# Designing an antibody against a Salvia DRBM domain-containing protein

The target is a DRBM domain-containing protein from Salvia, and its sequence may represent just one domain.

Target sequence: MLSQECRNPSPNFSNPTSSTVSVNSNNQSDFVKGSAKAYLHLLCTAKHWKQPLFECCNEEGPPHIKLFTFKVSILSEVGFVILESYSHARSTKKAAAEDAAEGALWCLKHMTI

The site includes helical residues such as Tyr39, Leu43, Lys47, Leu108, Lys109 and Thr112, strand residues Ser76 and Ile82, and loop residues such as Trp49, Glu77, Val78 and Phe80.

Starting antibody Fv: VH: QVQLVQSGAEVKKPGSSVKVSCKASGGTFRIVYDSWVRQAPGQGLEWMGSINLIEGRANYAQKFQGRVTITADESTSTAYMELSSLRSEDTAVYYCAREKVLGFVHWGQGTLVTVSS VL: DIQMTQSPSSVSASVGDRVTITCRASQGILDLLNWYQQKPGKAPKLLIYAADSLASGVPSRFSGSGSGTDFTLTISSLQPEDFATYYCQQELSGYTFGQGTKVEIK

Numbering is sequential along each chain. Antibody residues are marked heavy-chain or light-chain, and all others belong to the target. Every structure and binding effect here is computed, not measured. Each mutant is built on and compared with the working design, the best so far.

## 1. What does heavy-chain Lys100 to Val do?

Predicted affinity rises, and Val joins the working design. The lysine, in CDR-H3, only grazes Thr112 and Ile113, and valine makes no steady contact. The pose shifts, however, and heavy-chain Tyr33 gains a hydrogen bond to Trp49. The benefit may be indirect, with a shorter, uncharged side chain letting the loop settle differently.

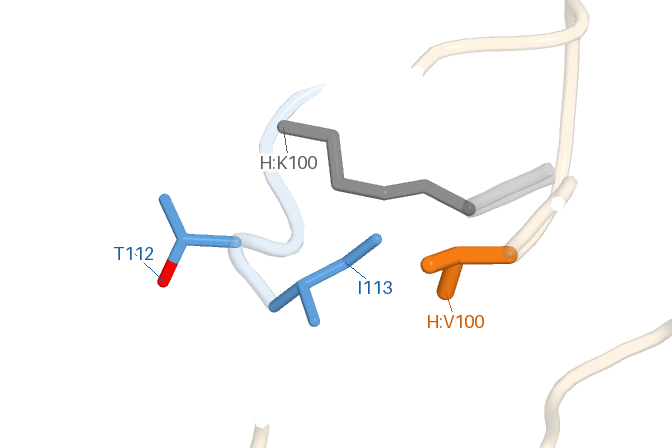
Heavy-chain Lys100 to Val beside Thr112 and Ile113, with the old side chain gray, the new one orange and target residues blue. These views use one predicted model apiece and draw its polar contacts as dashes; only those that persist from model to model count as bonds in the text.

## 2. What about heavy-chain Thr28 to Ile with light-chain Leu32 to Pro?

Predicted affinity falls sharply. The threonine has no steady contact, while the leucine packs against Leu43. The mutant cannot be placed on the target with confidence. Proline may distort CDR-L1, but the two mutations are not separated.

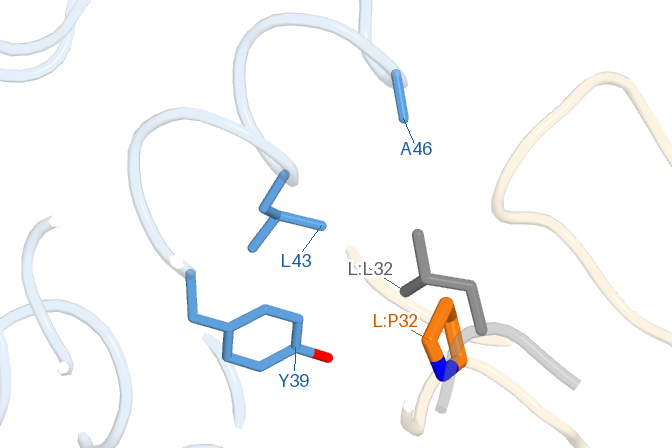
Light-chain Leu32 to Pro near Tyr39, Leu43 and Ala46.

## 3. How does heavy-chain Glu99 to Arg fare with light-chain Leu32 to Phe?

This mutant scores far below the working design, and no reliable pose emerges. The glutamate forms a salt bridge with Lys47, which arginine would be expected to repel. Phenylalanine may also be too bulky for the leucine's place against Leu43. Either could be responsible.

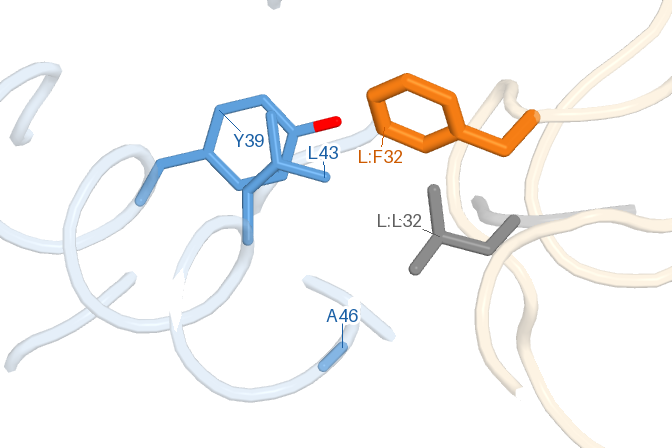
Light-chain Leu32 to Phe near Tyr39, Leu43 and Ala46.

## 4. What follows from light-chain Leu30 to Gly and Asp52 to Tyr?

Predicted affinity falls. Glycine gives up the leucine's packing on Tyr39 and Leu42, while tyrosine reaches Val32 from a position that had no steady contact. The antibody adopts a different pose, so neither local change can be blamed alone.

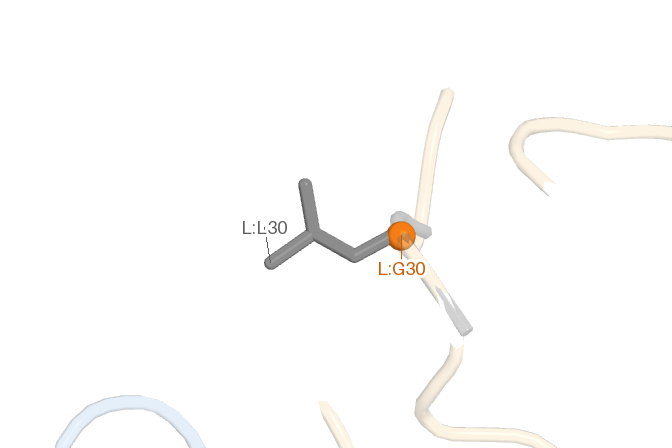
Light-chain Leu30 to Gly, with the old binder laid onto the new pose and no target residue close enough to draw.

## 5. Does heavy-chain Phe29 to Tyr matter?

Predicted affinity holds about level, and the working design stands. Phenylalanine just brushes Met111, and tyrosine has no steady contact, so the added hydroxyl seems to find no use.

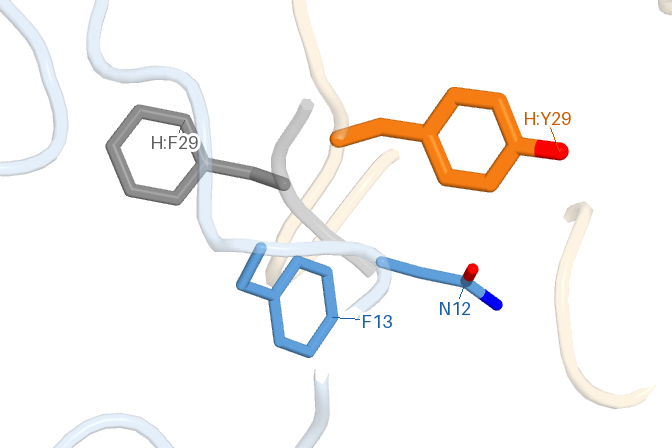
Heavy-chain Phe29 to Tyr near Asn12 and Phe13, with the old binder laid onto the new pose.

## 6. What happens with light-chain Tyr95 to Phe?

The mutant scores below the working design. A faint contact with Lys47 disappears and the pose shifts, bringing heavy-chain Val105 against Thr112 and light-chain Tyr49 against Lys109. The hydroxyl may help orient the antibody, but the contacts do not clearly explain the loss.

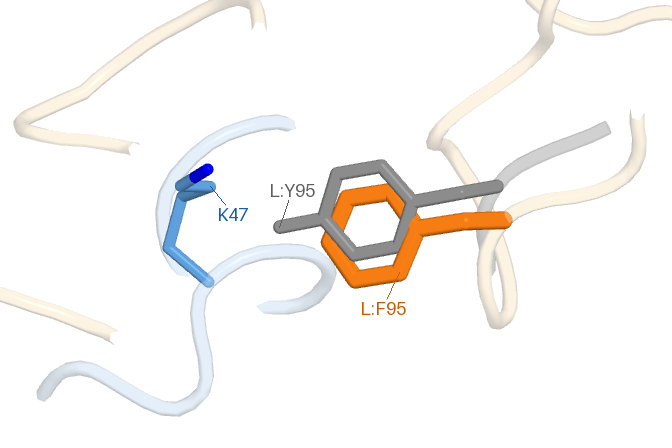
Light-chain Tyr95 to Phe beside Lys47.

## 7. What do heavy-chain Arg57 to Ile and Leu102 to Phe do together?

Predicted affinity rises, and both mutations enter the working design. Isoleucine keeps the arginine's packing on Glu77 but loses its salt bridge. Where leucine only skimmed Leu43 and Lys109, phenylalanine packs against both and against Leu108, and makes a backbone hydrogen bond with Thr112. The ring plausibly fills this largely greasy helical patch better, though neither mutation is tested alone.

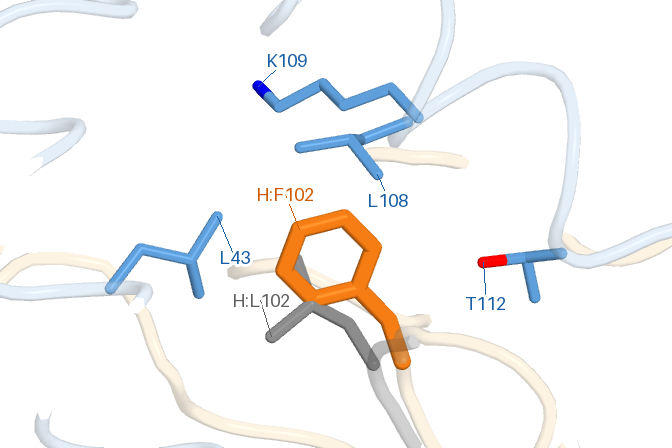
Heavy-chain Leu102 to Phe among Leu43, Leu108, Lys109 and Thr112.

## 8. How about heavy-chain Tyr33 to Thr with Glu55 to Asp?

Predicted affinity is about unchanged, so neither is kept. Threonine loses the hydrogen bond to Trp49, and aspartate loses the one to Ser76 while staying against Val78. As the pose shifts, light-chain Asp31 and Tyr49 release Lys109. New contacts may compensate: heavy-chain Arg30 with Leu2, and heavy-chain Ile54 with Phe80.

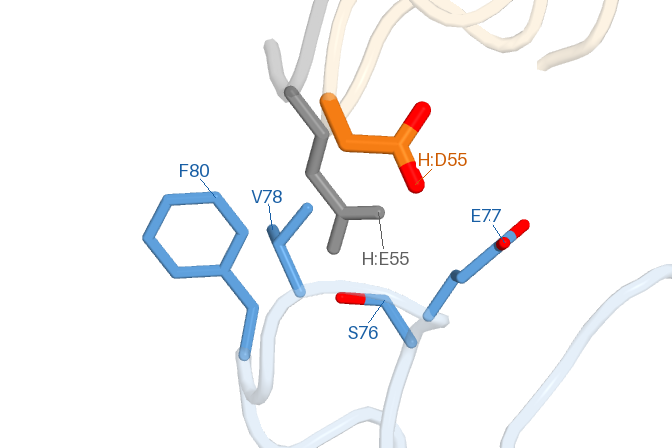
Heavy-chain Glu55 to Asp near Ser76, Glu77, Val78 and Phe80.

## 9. And heavy-chain Glu55 to Asp alone?

It scores about level with the working design. The shorter acid again keeps Val78 and misses Ser76. In a shifted pose, heavy-chain Tyr33 bonds to the Lys47 backbone, and heavy-chain Ile54 meets Leu2 and Phe80. The Ser76 bond appears replaceable.

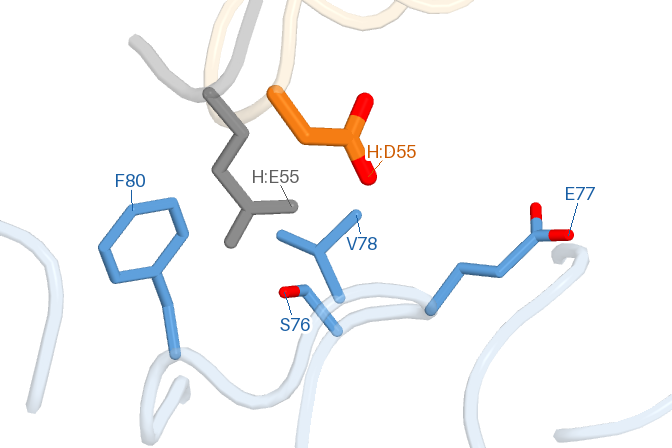
Heavy-chain Glu55 to Asp beside Ser76, Glu77, Val78 and Phe80.

## 10. What comes of light-chain Asp31 to Glu and Leu32 to Ile?

Predicted affinity falls. Glutamate keeps the hydrogen bond and packing with Tyr39 and no longer sits close to the like-charged Asp30, but loses the Lys109 salt bridge. Isoleucine contacts Tyr39 instead of Leu43. Light-chain Asp52 and Tyr49 form new contacts with Lys109, apparently without making up the difference. Even similar side chains can rearrange an interface.

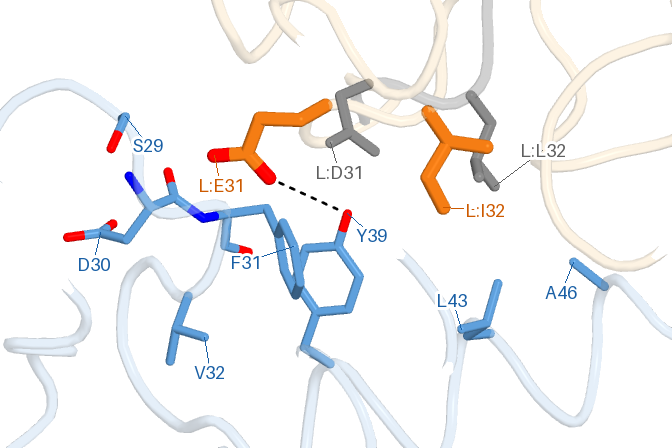
Light-chain Asp31 to Glu and Leu32 to Ile near residues including Asp30, Tyr39 and Leu43.

## 11. What does light-chain Leu92 to Val do?

This mutant scores below the working design. Both side chains make only glancing contact with Ala46. Elsewhere, light-chain Asp31 loses its salt bridge to Lys109, and heavy-chain Tyr33 bonds to the Lys47 backbone. The cost may be indirect, perhaps through the shape of CDR-L3.

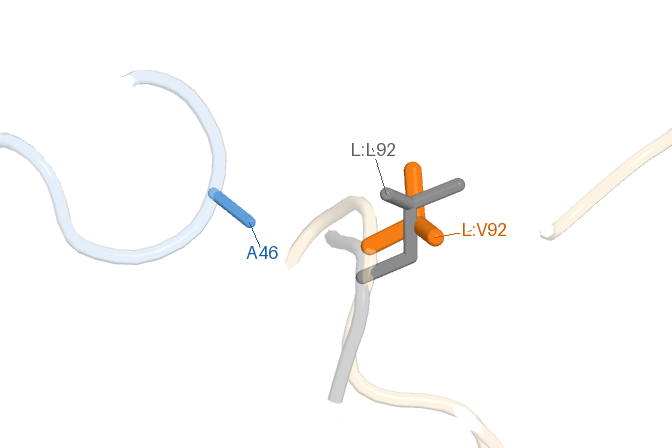
Light-chain Leu92 to Val beside Ala46.

## 12. What if heavy-chain Ile57 to Lys accompanies light-chain Leu92 to Val?

Predicted affinity falls relative to the working design. Lysine trades packing on Glu77 for a salt bridge, and valine, like leucine, scarcely reaches Ala46. Since the valine is unfavorable alone, lysine need not be harmful, but its salt bridge does not rescue the pair.

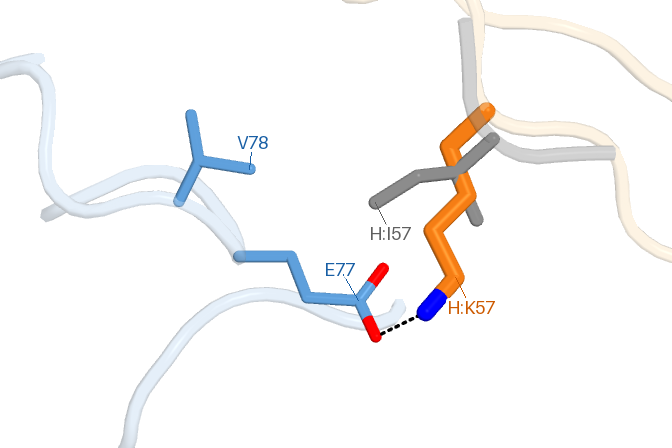
Heavy-chain Ile57 to Lys near Glu77 and Val78.

## 13. How does light-chain Ala50 to Trp fare?

It scores below the working design. Alanine only grazes Lys109, whereas tryptophan hydrogen-bonds to Tyr39 and packs against Tyr39, Leu43, Leu105, Leu108 and Lys109. Heavy-chain Phe102 and light-chain Asp31 lose their hold on Lys109, although light-chain Tyr49 and Asp52 engage it instead. The large ring may crowd a patch that is already well filled.

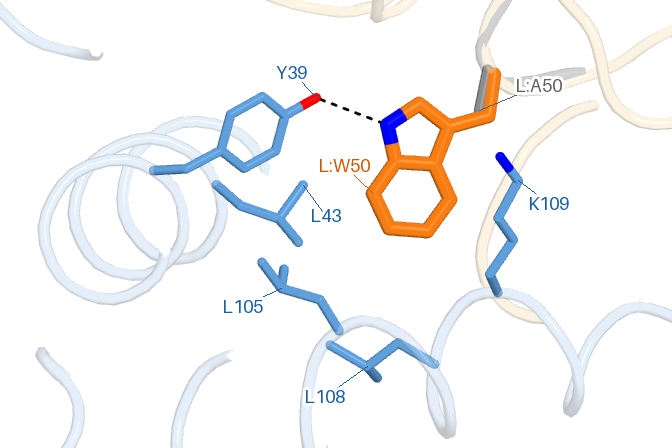
Light-chain Ala50 to Trp among Tyr39, Leu43, Leu105, Leu108 and Lys109, with the old binder laid onto the new pose.

## 14. What about heavy-chain Glu55 to Asp with Val105 to Asn?

Predicted affinity stays much the same. Aspartate keeps Val78, loses Ser76 and lies near the like-charged Glu77. Asparagine brushes Ile113 where valine brushed Thr112. Heavy-chain Phe102 loses its backbone bond with Thr112, perhaps offset by heavy-chain Tyr33 reaching the Lys47 backbone and heavy-chain Ile54 reaching Phe80.

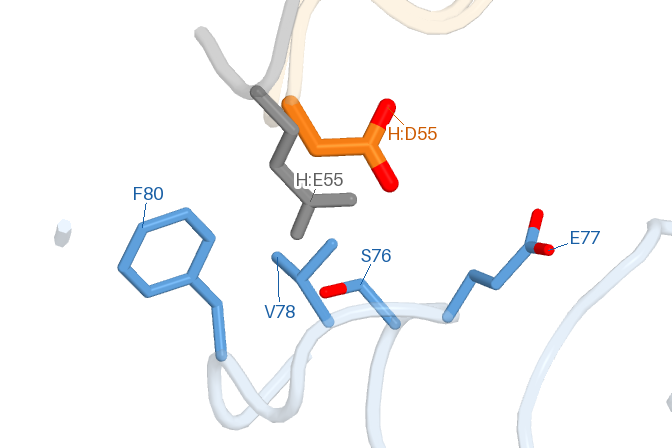
Heavy-chain Glu55 to Asp near Ser76, Glu77, Val78 and Phe80.

## 15. What happens when heavy-chain Glu55 to Asp joins light-chain Leu30 to Ser?

The mutant scores on a par with the working design. Aspartate loses Ser76 but packs on Val78 and Phe80. Serine retains only a trace of the leucine's contact with Tyr39 and Leu42, and light-chain Asp31 and Tyr49 let go of Lys109. Heavy-chain gains may balance this, as its Ile54 meets Phe80 and Ile82 and its Tyr33 bonds to the Lys47 backbone.

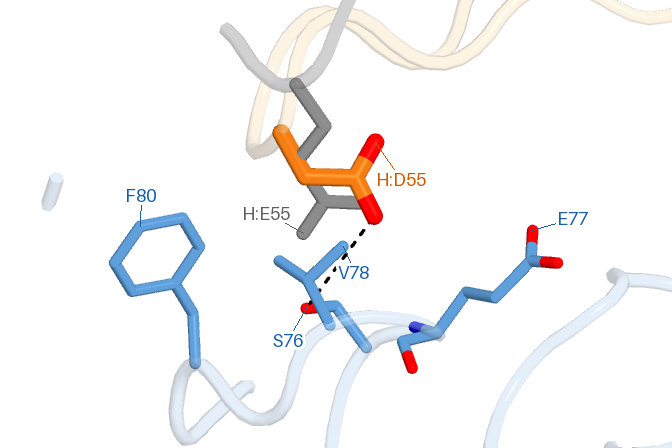
Heavy-chain Glu55 to Asp beside Ser76, Glu77, Val78 and Phe80.

## 16. What do heavy-chain Tyr33 to His and light-chain Ser56 to Gly do?

Predicted affinity hardly moves. Histidine loses the Trp49 hydrogen bond and only skims Lys47, while neither serine nor glycine has a steady contact. Light-chain Tyr49 gains packing on Lys109. The Trp49 bond again looks dispensable.

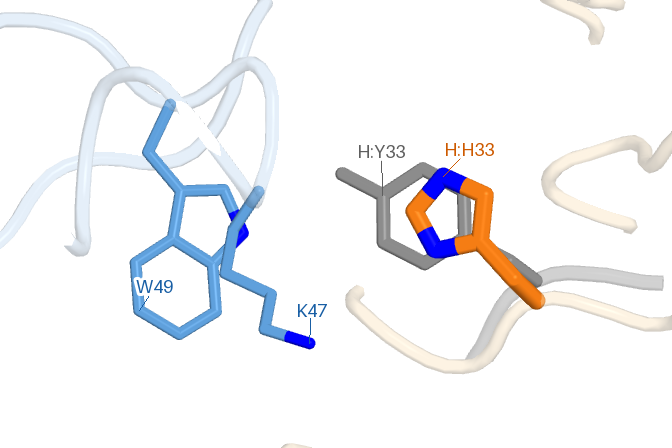
Heavy-chain Tyr33 to His near Lys47 and Trp49.

## What does this target want from a binder?

The best design is mutant 7, carrying heavy-chain Lys100 to Val, Arg57 to Ile and Leu102 to Phe. It scores far above the start, and its predicted interface is moderately confident.

Final sequence: VH: QVQLVQSGAEVKKPGSSVKVSCKASGGTFRIVYDSWVRQAPGQGLEWMGSINLIEGIANYAQKFQGRVTITADESTSTAYMELSSLRSEDTAVYYCAREVVFGFVHWGQGTLVTVSS VL: DIQMTQSPSSVSASVGDRVTITCRASQGILDLLNWYQQKPGKAPKLLIYAADSLASGVPSRFSGSGSGTDFTLTISSLQPEDFATYYCQQELSGYTFGQGTKVEIK

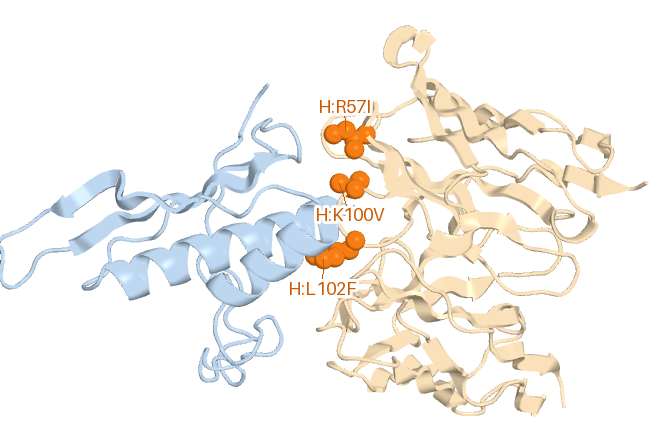
The final complex, with the target pale blue, the binder pale orange and side chains that differ from the start as orange spheres.

The predictions favor a hydrophobic CDR-H3. In the final model, heavy-chain Val100 rests on Met111, heavy-chain Val101 on Trp49 and Leu108, and heavy-chain Phe102 on Leu43, Leu108 and Lys109. Acids meet the target's lysines: heavy-chain Glu99 and light-chain Glu91 pair with Lys47, and light-chain Asp31 with Lys109, though that last bridge is sometimes lost without cost. Light-chain Leu32 covers Leu43, and every mutant replacing it scores lower, always alongside another mutation.

There is more latitude at heavy-chain positions 29, 33 and 55, and heavy-chain position 57 needs no salt bridge to Glu77. The predictions argue against tryptophan at light-chain position 50, valine at light-chain 92, phenylalanine at light-chain 95 and, less certainly, a positive charge at heavy-chain 99. They favor filling the helical patch without displacing the residues already holding it.